Ranked variants of a nanobody against a Ligilactobacillus ruminis copper chaperone

An arginine flanked by glutamates stands out on one helix of the target, a copper chaperone from Ligilactobacillus ruminis, and the binder is a 119-residue nanobody modelled against that helix. All structures and effects on binding described here are computed predictions, not laboratory measurements.

Target sequence: MKHVTMKIEGMSCPSCMGKIKQVLEERANARDVEVLFNSGRVKFVSDDEKGAEAARSVIESLGHEVGSVRISD

Starting nanobody: QGQLVESGGGLVQPGGSLRLSCADAGSTDSFYTMAWYRQAPGKERELVARINVIGYTRYADFVKGRFTISRDNAKSTLYLQMNSLKPEDTAMYYCARQQIFSRGTETYWGQGTRVTVSA

Modelled complex:
Amino acid sequence: MKHVTMKIEGMSCPSCMGKIKQVLEERANARDVEVLFNSGRVKFVSDDEKGAEAARSVIESLGHEVGSVRISD
Amino acid sequence: QGQLVESGGGLVQPGGSLRLSCADAGSTDSFYTMAWYRQAPGKERELVARINVIGYTRYADFVKGRFTISRDNAKSTLYLQMNSLKPEDTAMYYCARQQIFSRGTETYWGQGTRVTVSA
Repeated sequence: MKHVTMKIEGMSCPSCMGKIKQVLEERANARDVEVLFNSGRVKFVSDDEKGAEAARSVIESLGHEVGSVRISD
Repeated sequence: QGQLVESGGGLVQPGGSLRLSCADAGSTDSFYTMAWYRQAPGKERELVARINVIGYTRYADFVKGRFTISRDNAKSTLYLQMNSLKPEDTAMYYCARQQIFSRGTETYWGQGTRVTVSA
């Protein structure tokens, strides 16, 4: 179980928050998803590092650029 | 952890084409992001193109549809098809693997292949 935080560059639209949460839950099997609009971050729980790779890829497919990634047990 | 080996660079006239390859030797899967970067003399290394684990691609604005990134996961090989080359494309081209590990994101670089575009 991994706790993941990703910085999402250029997060400027509130409707993006709901879409990001939805695609992470549906397409990347992310759990406990929390989108932090003011800091431009998303936090979630993943099974492993490959789940974090999937999450980043899904966010990128929406047109967002993912910056720093923090991951911890 | 594999070794990235680029090939396909060379000297070409303006308007010409090259296909760059990057073999990720020793990799047991392809579950990571791959990219091409370039660095001209006196300039910062810059992104050219990027392809993620689900196949979504991103290109730098200067590419303007002239380059195509692709990957063959069965061969663990990344490609960059470069068409309509301009003198401004002259640079060292680097393959990169961008992977998330338990300590964060790491980027692993190849040694580069030189592309020279001149009349």

Numbering is sequential along each chain and follows no antibody scheme. Target residues are identified as such, and all others belong to the binder. Initially, D29 and F31 of CDR1 meet target K50, CDR2 lies along target E53 to S61, and I100 of CDR3 rests against target A52, E53 and the arginine, R56. Each design is built from and compared with the current lead, at first the starting nanobody.

Design 1 combines Y32->K, I100->R and F101->R, which on this prediction would make binding far weaker. No reliable complex emerges. Of the three original residues, only I100 makes substantial contact, and an arginine there probably trades nonpolar packing for repulsion from target R56.

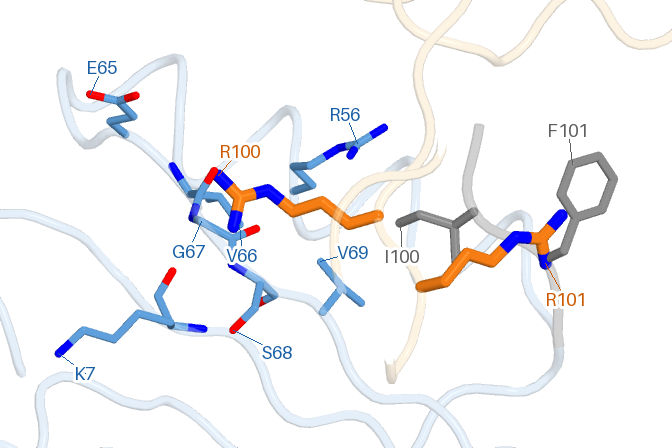
I100->R and F101->R near target R56, E65 and V69, with old side chains gray, new ones orange and target residues blue. Here and below, any dashes link polar atoms that lie close in one sampled model; the discussion ignores those that don't recur across predictions.

Swap in N52->Q and I54->V, and design 2 ends up a far weaker predicted binder. Its placement is uncertain. In the current lead, N52 hydrogen-bonds to target E60 and the backbone of target S57, while I54 covers target S57 and V58. A longer amide may overshoot its partners, and valine may fall short.

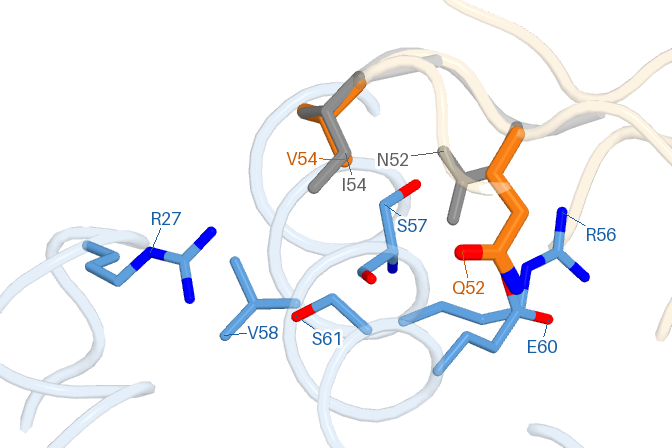
N52->Q and I54->V with target S57, V58 and E60.

In design 3, the V53->A and Q99->E variant, the modelled hold on the target is far weaker. V53 lies against target E53 and Q99 grazes it, but the variant finds no dependable position. Adding a negative charge near that glutamate is a plausible cause.

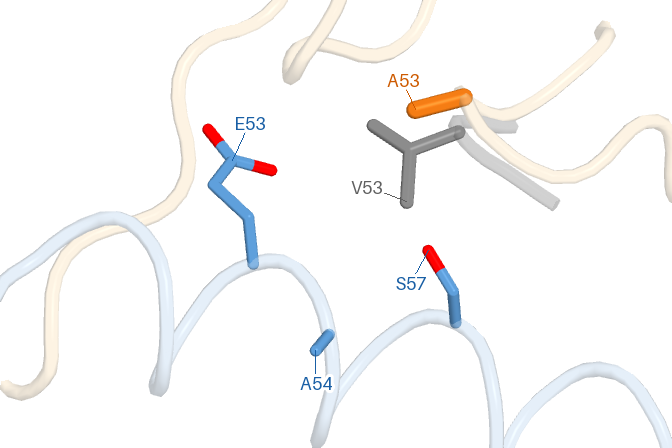
V53->A with target E53, A54 and S57.

Design 4, with R58->K and F101->W, brings no clear predicted gain or loss. K58 forms a salt bridge with target E65, while tryptophan, like phenylalanine, only skims target E49 and I71. R50 no longer crowds the like charge of target R56, but S102 loses its backbone hydrogen bond to target E49. These changes may cancel, and neither edit is kept.

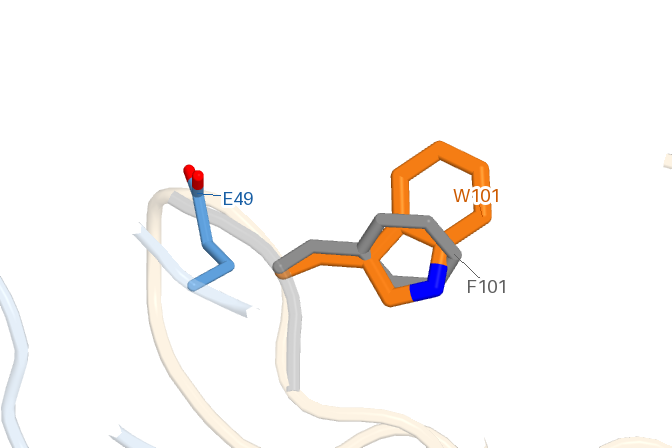
F101->W with target E49.

Swapping in T33->Y and T105->D is expected to leave design 5 a far weaker binder. T33 lightly contacts target E53 and R56, and T105 target R56 and V69. The variant has no trustworthy binding geometry, perhaps because tyrosine is too bulky so near the helix.

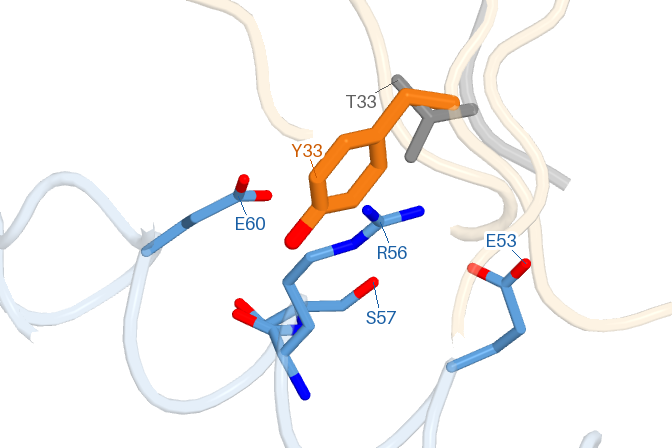
T33->Y with target E53, R56 and E60.

Compared with the current lead, design 6, carrying R50->G, R58->Q and I100->S, shows a large loss of predicted affinity. It cannot be placed with confidence. Glycine cannot supply the salt bridge from R50 to target E60, and small, polar serine is probably a poor substitute for the packing surface of I100.

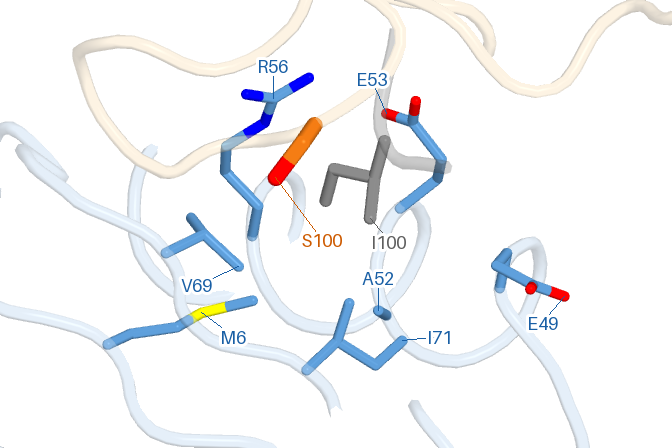
I100->S with target A52, E53 and R56.

In design 7, Y32->F and N52->D would make binding far weaker, according to the prediction. The complex is left unresolved. Y32 only brushes target E53, so suspicion falls on D52, which replaces a hydrogen-bond donor with a negative charge beside target E60.

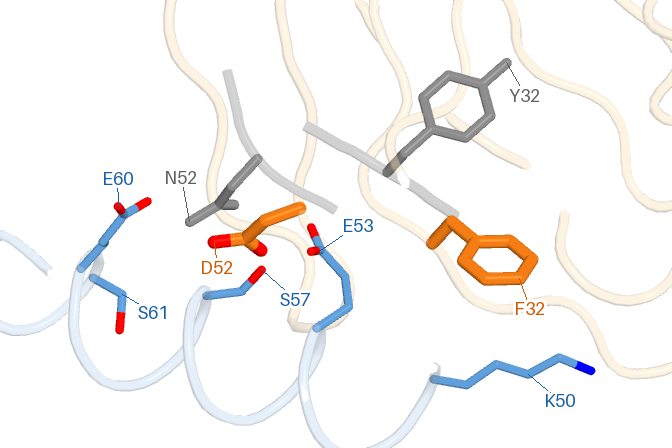
N52->D and Y32->F with target E53, S57 and E60.

With F31->W, V53->A and F101->V swapped in, design 8 ends up a stronger predicted binder. W31 keeps contact with target K50 and E53 and extends to target A54. A53 eases away from target E53, and V101 stays peripheral. R50 loses both its salt bridge to target E60 and its unfavorable proximity to target R56. No edit can be credited alone, though tolerance of alanine here points to Q99->E in design 3. All three edits pass into the current lead.

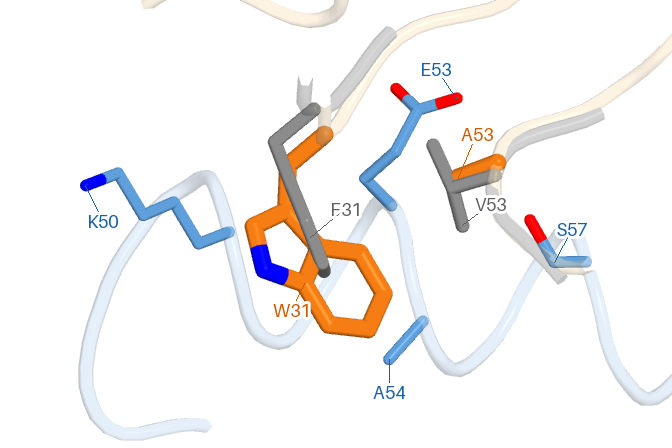
F31->W and V53->A with target K50, E53 and A54.

In design 9, the W31->D and I100->H variant, the computed hold is far weaker. No convincing arrangement remains. Both edits put polar groups where large hydrophobic side chains meet the helix, with I100 now also reaching target V69, and aspartate may additionally repel target E53.

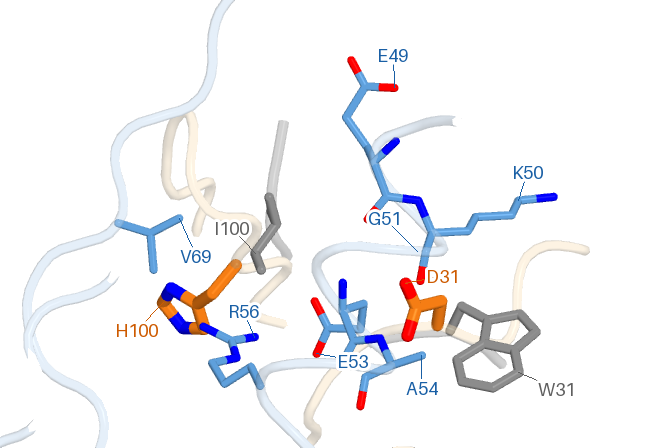
W31->D and I100->H with target K50, E53 and R56.

Design 10, with Y32->P, I54->V and T105->I, is predicted to bind worse and is dropped. I105 gains packing against target V69, but V54 no longer reaches target V58, and W31 loses its contacts with target K50, E53 and A54. Proline may reshape CDR1 and pull the neighboring ring away.

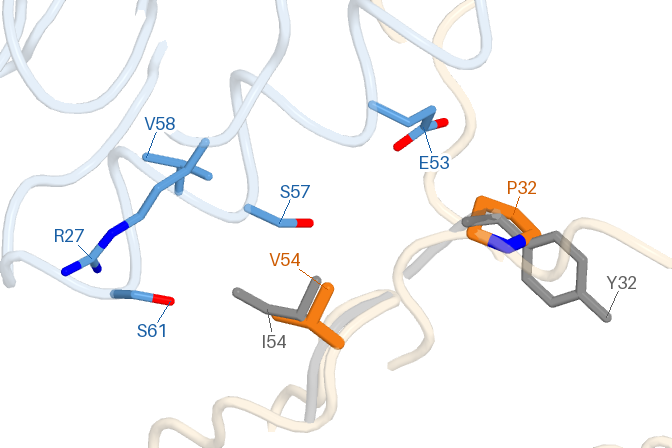
I54->V and Y32->P with target E53, S57 and V58.

Introducing T33->S, N52->R and S102->K leaves design 11 a far weaker binder in the model. Its orientation on the target is undetermined. T33 and S102 make only marginal contact in the current lead, so the likeliest cause is a long arginine failing to reproduce the close hydrogen bonds of N52.

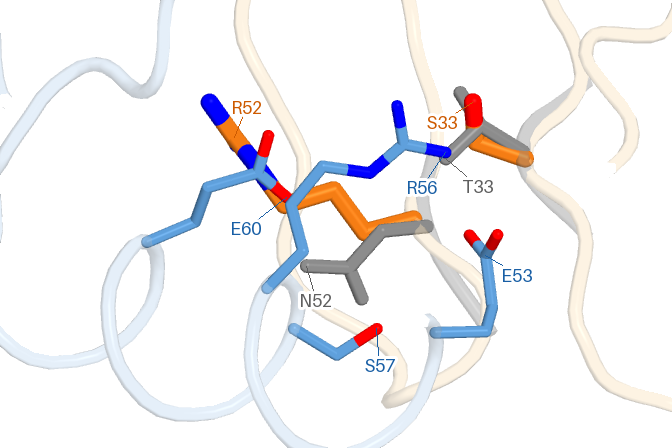
N52->R and T33->S with target R56, S57 and E60.

Relative to the current lead, design 12, carrying T33->S and Q98->E, shows a gain in predicted affinity. S33, like threonine, only grazes target E53 and R56, whereas position 98 now hydrogen-bonds to target R56 through its backbone. The acidic side chain does not make that bond, although its charge may suit the nearby arginine. Both edits are carried forward.

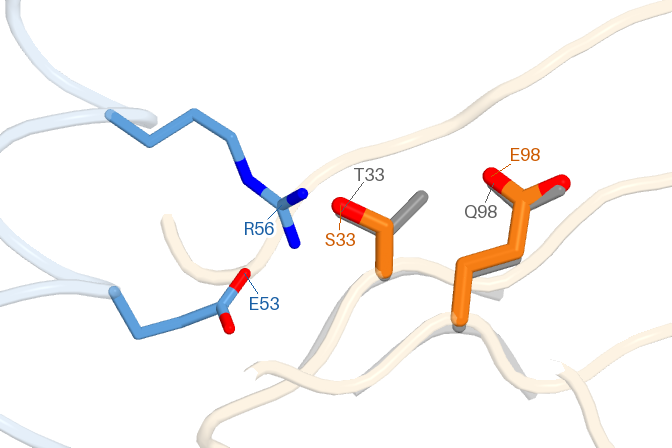
Q98->E and T33->S with target E53 and R56.

On the prediction for design 13, W31->F and T105->Q would make binding stronger. The restored phenylalanine covers the same target residues as tryptophan. Where T105 made only glancing contact, the longer Q105 hydrogen-bonds to target R56 and the backbone of target G67, and lies against target V69. Glutamine thus seems the likelier contributor, though it is not tested alone. This design becomes the current lead.

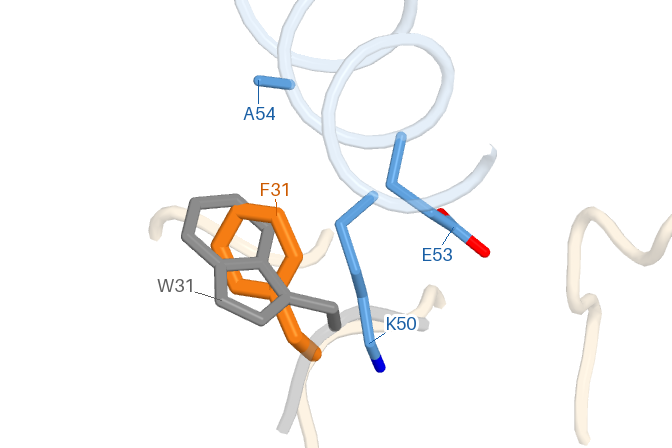
W31->F with target K50, E53 and A54.

Swap in S33->G and I100->M, and design 14 ends up a weaker predicted binder. Methionine spreads to target E49 and I71, R103 gains a backbone-to-backbone hydrogen bond with target I71, and A53 settles against target E53. However, the hydrogen bond that S33 makes to target R56 in the current lead disappears, as do those from the position 100 backbone to target E53 and from Q105 to target G67. Broader contact apparently does not repay these losses.

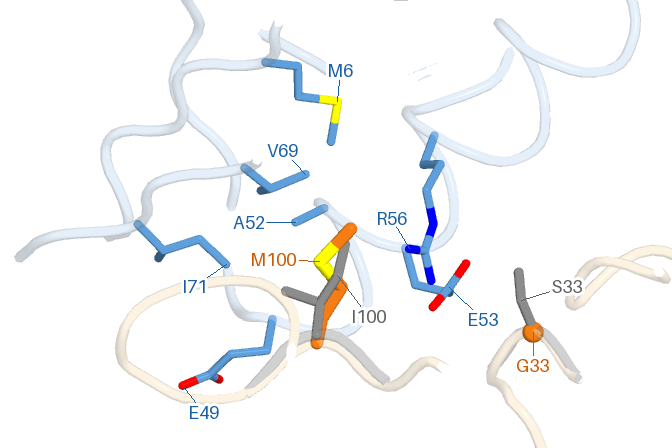
I100->M and S33->G with target E49, E53, R56 and I71.

In design 15, the S33->T and E98->Q variant, the predicted hold is far weaker. These edits reverse those of design 12. Q98 retains the backbone hydrogen bond to target R56, but T33 loses the bond serine makes to that arginine. Threonine's extra methyl may misalign its hydroxyl, and the missing negative charge may also matter, though the contacts hardly explain so large a drop.

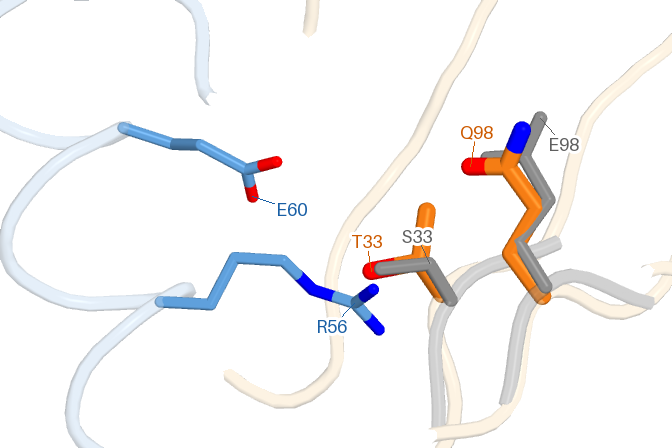
E98->Q and S33->T with target R56 and E60.

Design 16, with D29->Y and F31->Y, binds far worse in the model and is set aside. Y29 gives up the salt bridge to target K50 and finds no lasting partner. Y31 still meets target K50 and E53 but not target A54, and I54 slips off target V58. The lost charge pair and reduced packing may both contribute.

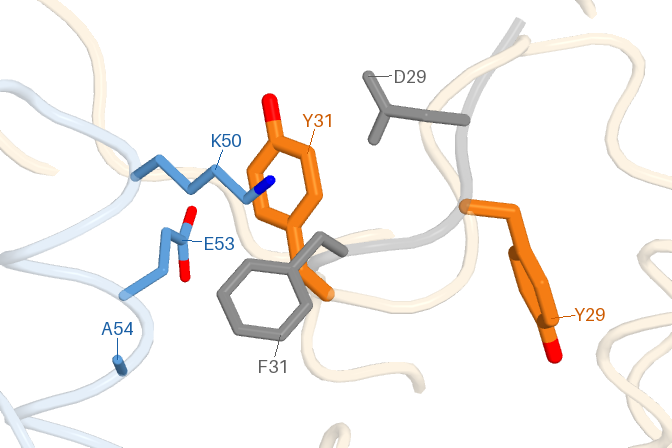
F31->Y and D29->Y with target K50, E53 and A54.

Swapping in Y56->I, E98->F and V101->W is expected to leave design 17 a far weaker binder. No credible complex is obtained. Isoleucine may not replace the ring of Y56 against target S61, and phenylalanine puts uncharged bulk where E98 approaches target R56. Tryptophan at 101 is less suspect, since design 4 tolerates it.

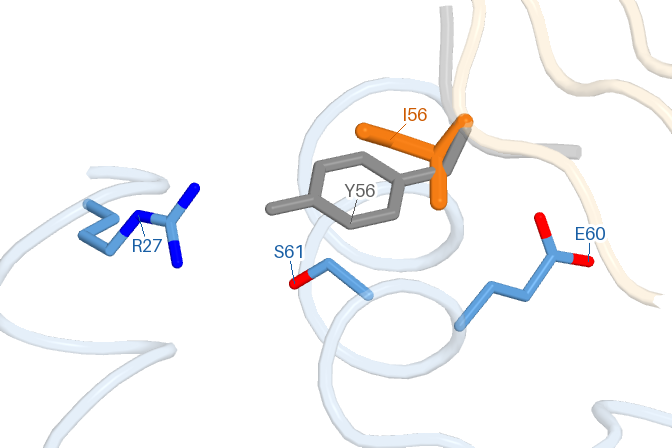
Y56->I with target R27, E60 and S61.

Against the current lead, design 18, carrying D29->Q, R58->H and I100->N, shows a large loss of computed affinity. Its contacts cannot be assigned reliably. The edits remove the charge that pairs with target K50, shorten a residue that now hydrogen-bonds to the backbone of target G63, and make position 100 polar. Any of these could be responsible.

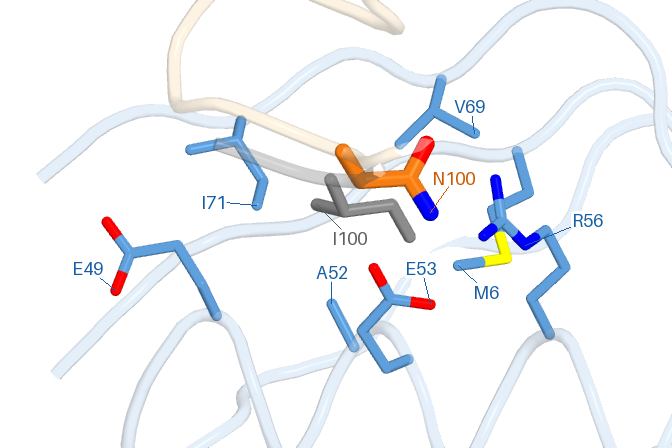
I100->N with target A52, E53, R56 and V69.

The best design overall is design 13, which has a confidently modelled interface and is predicted to bind far better than the start. Its net edits are T33->S, V53->A, Q98->E, F101->V and T105->Q.

Final sequence: QGQLVESGGGLVQPGGSLRLSCADAGSTDSFYSMAWYRQAPGKERELVARINAIGYTRYADFVKGRFTISRDNAKSTLYLQMNSLKPEDTAMYYCAREQIVSRGQETYWGQGTRVTVSA

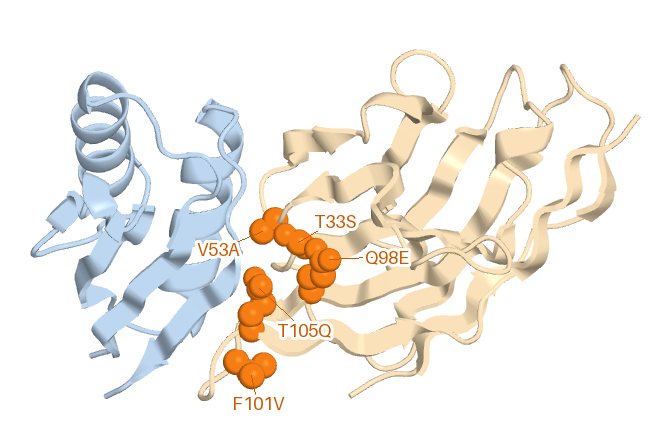
The final complex, with the target pale blue, the binder pale orange and side chains that differ from the start as orange spheres.

The predictions favor a binder that surrounds target R56 with hydrogen-bond partners: a small hydroxyl at 33, the backbone of a glutamate at 98, and a glutamine at 105 that also reaches target G67 and V69. They favor isoleucine at 100 against target A52, E53, R56 and V69. Toward one end of the helix, an acid at 29 pairs with target K50, and phenylalanine or tryptophan at 31 covers target K50, E53 and A54. Toward the other, asparagine at 52 bonds to target S57 and E60, isoleucine at 54 reaches target V58, tyrosine at 56 rests on target S61, and arginine at 58 meets the backbone of target G63. Positions 53 and 101 appear to accept smaller side chains.

Because every design combines edits, the warnings are inferences. The predictions disfavor polar or charged residues at 100, replacement of N52, shortening of I54, loss of the acid at 29, bulk at 33, proline at 32, and new acids at 31 or 99 near target E53.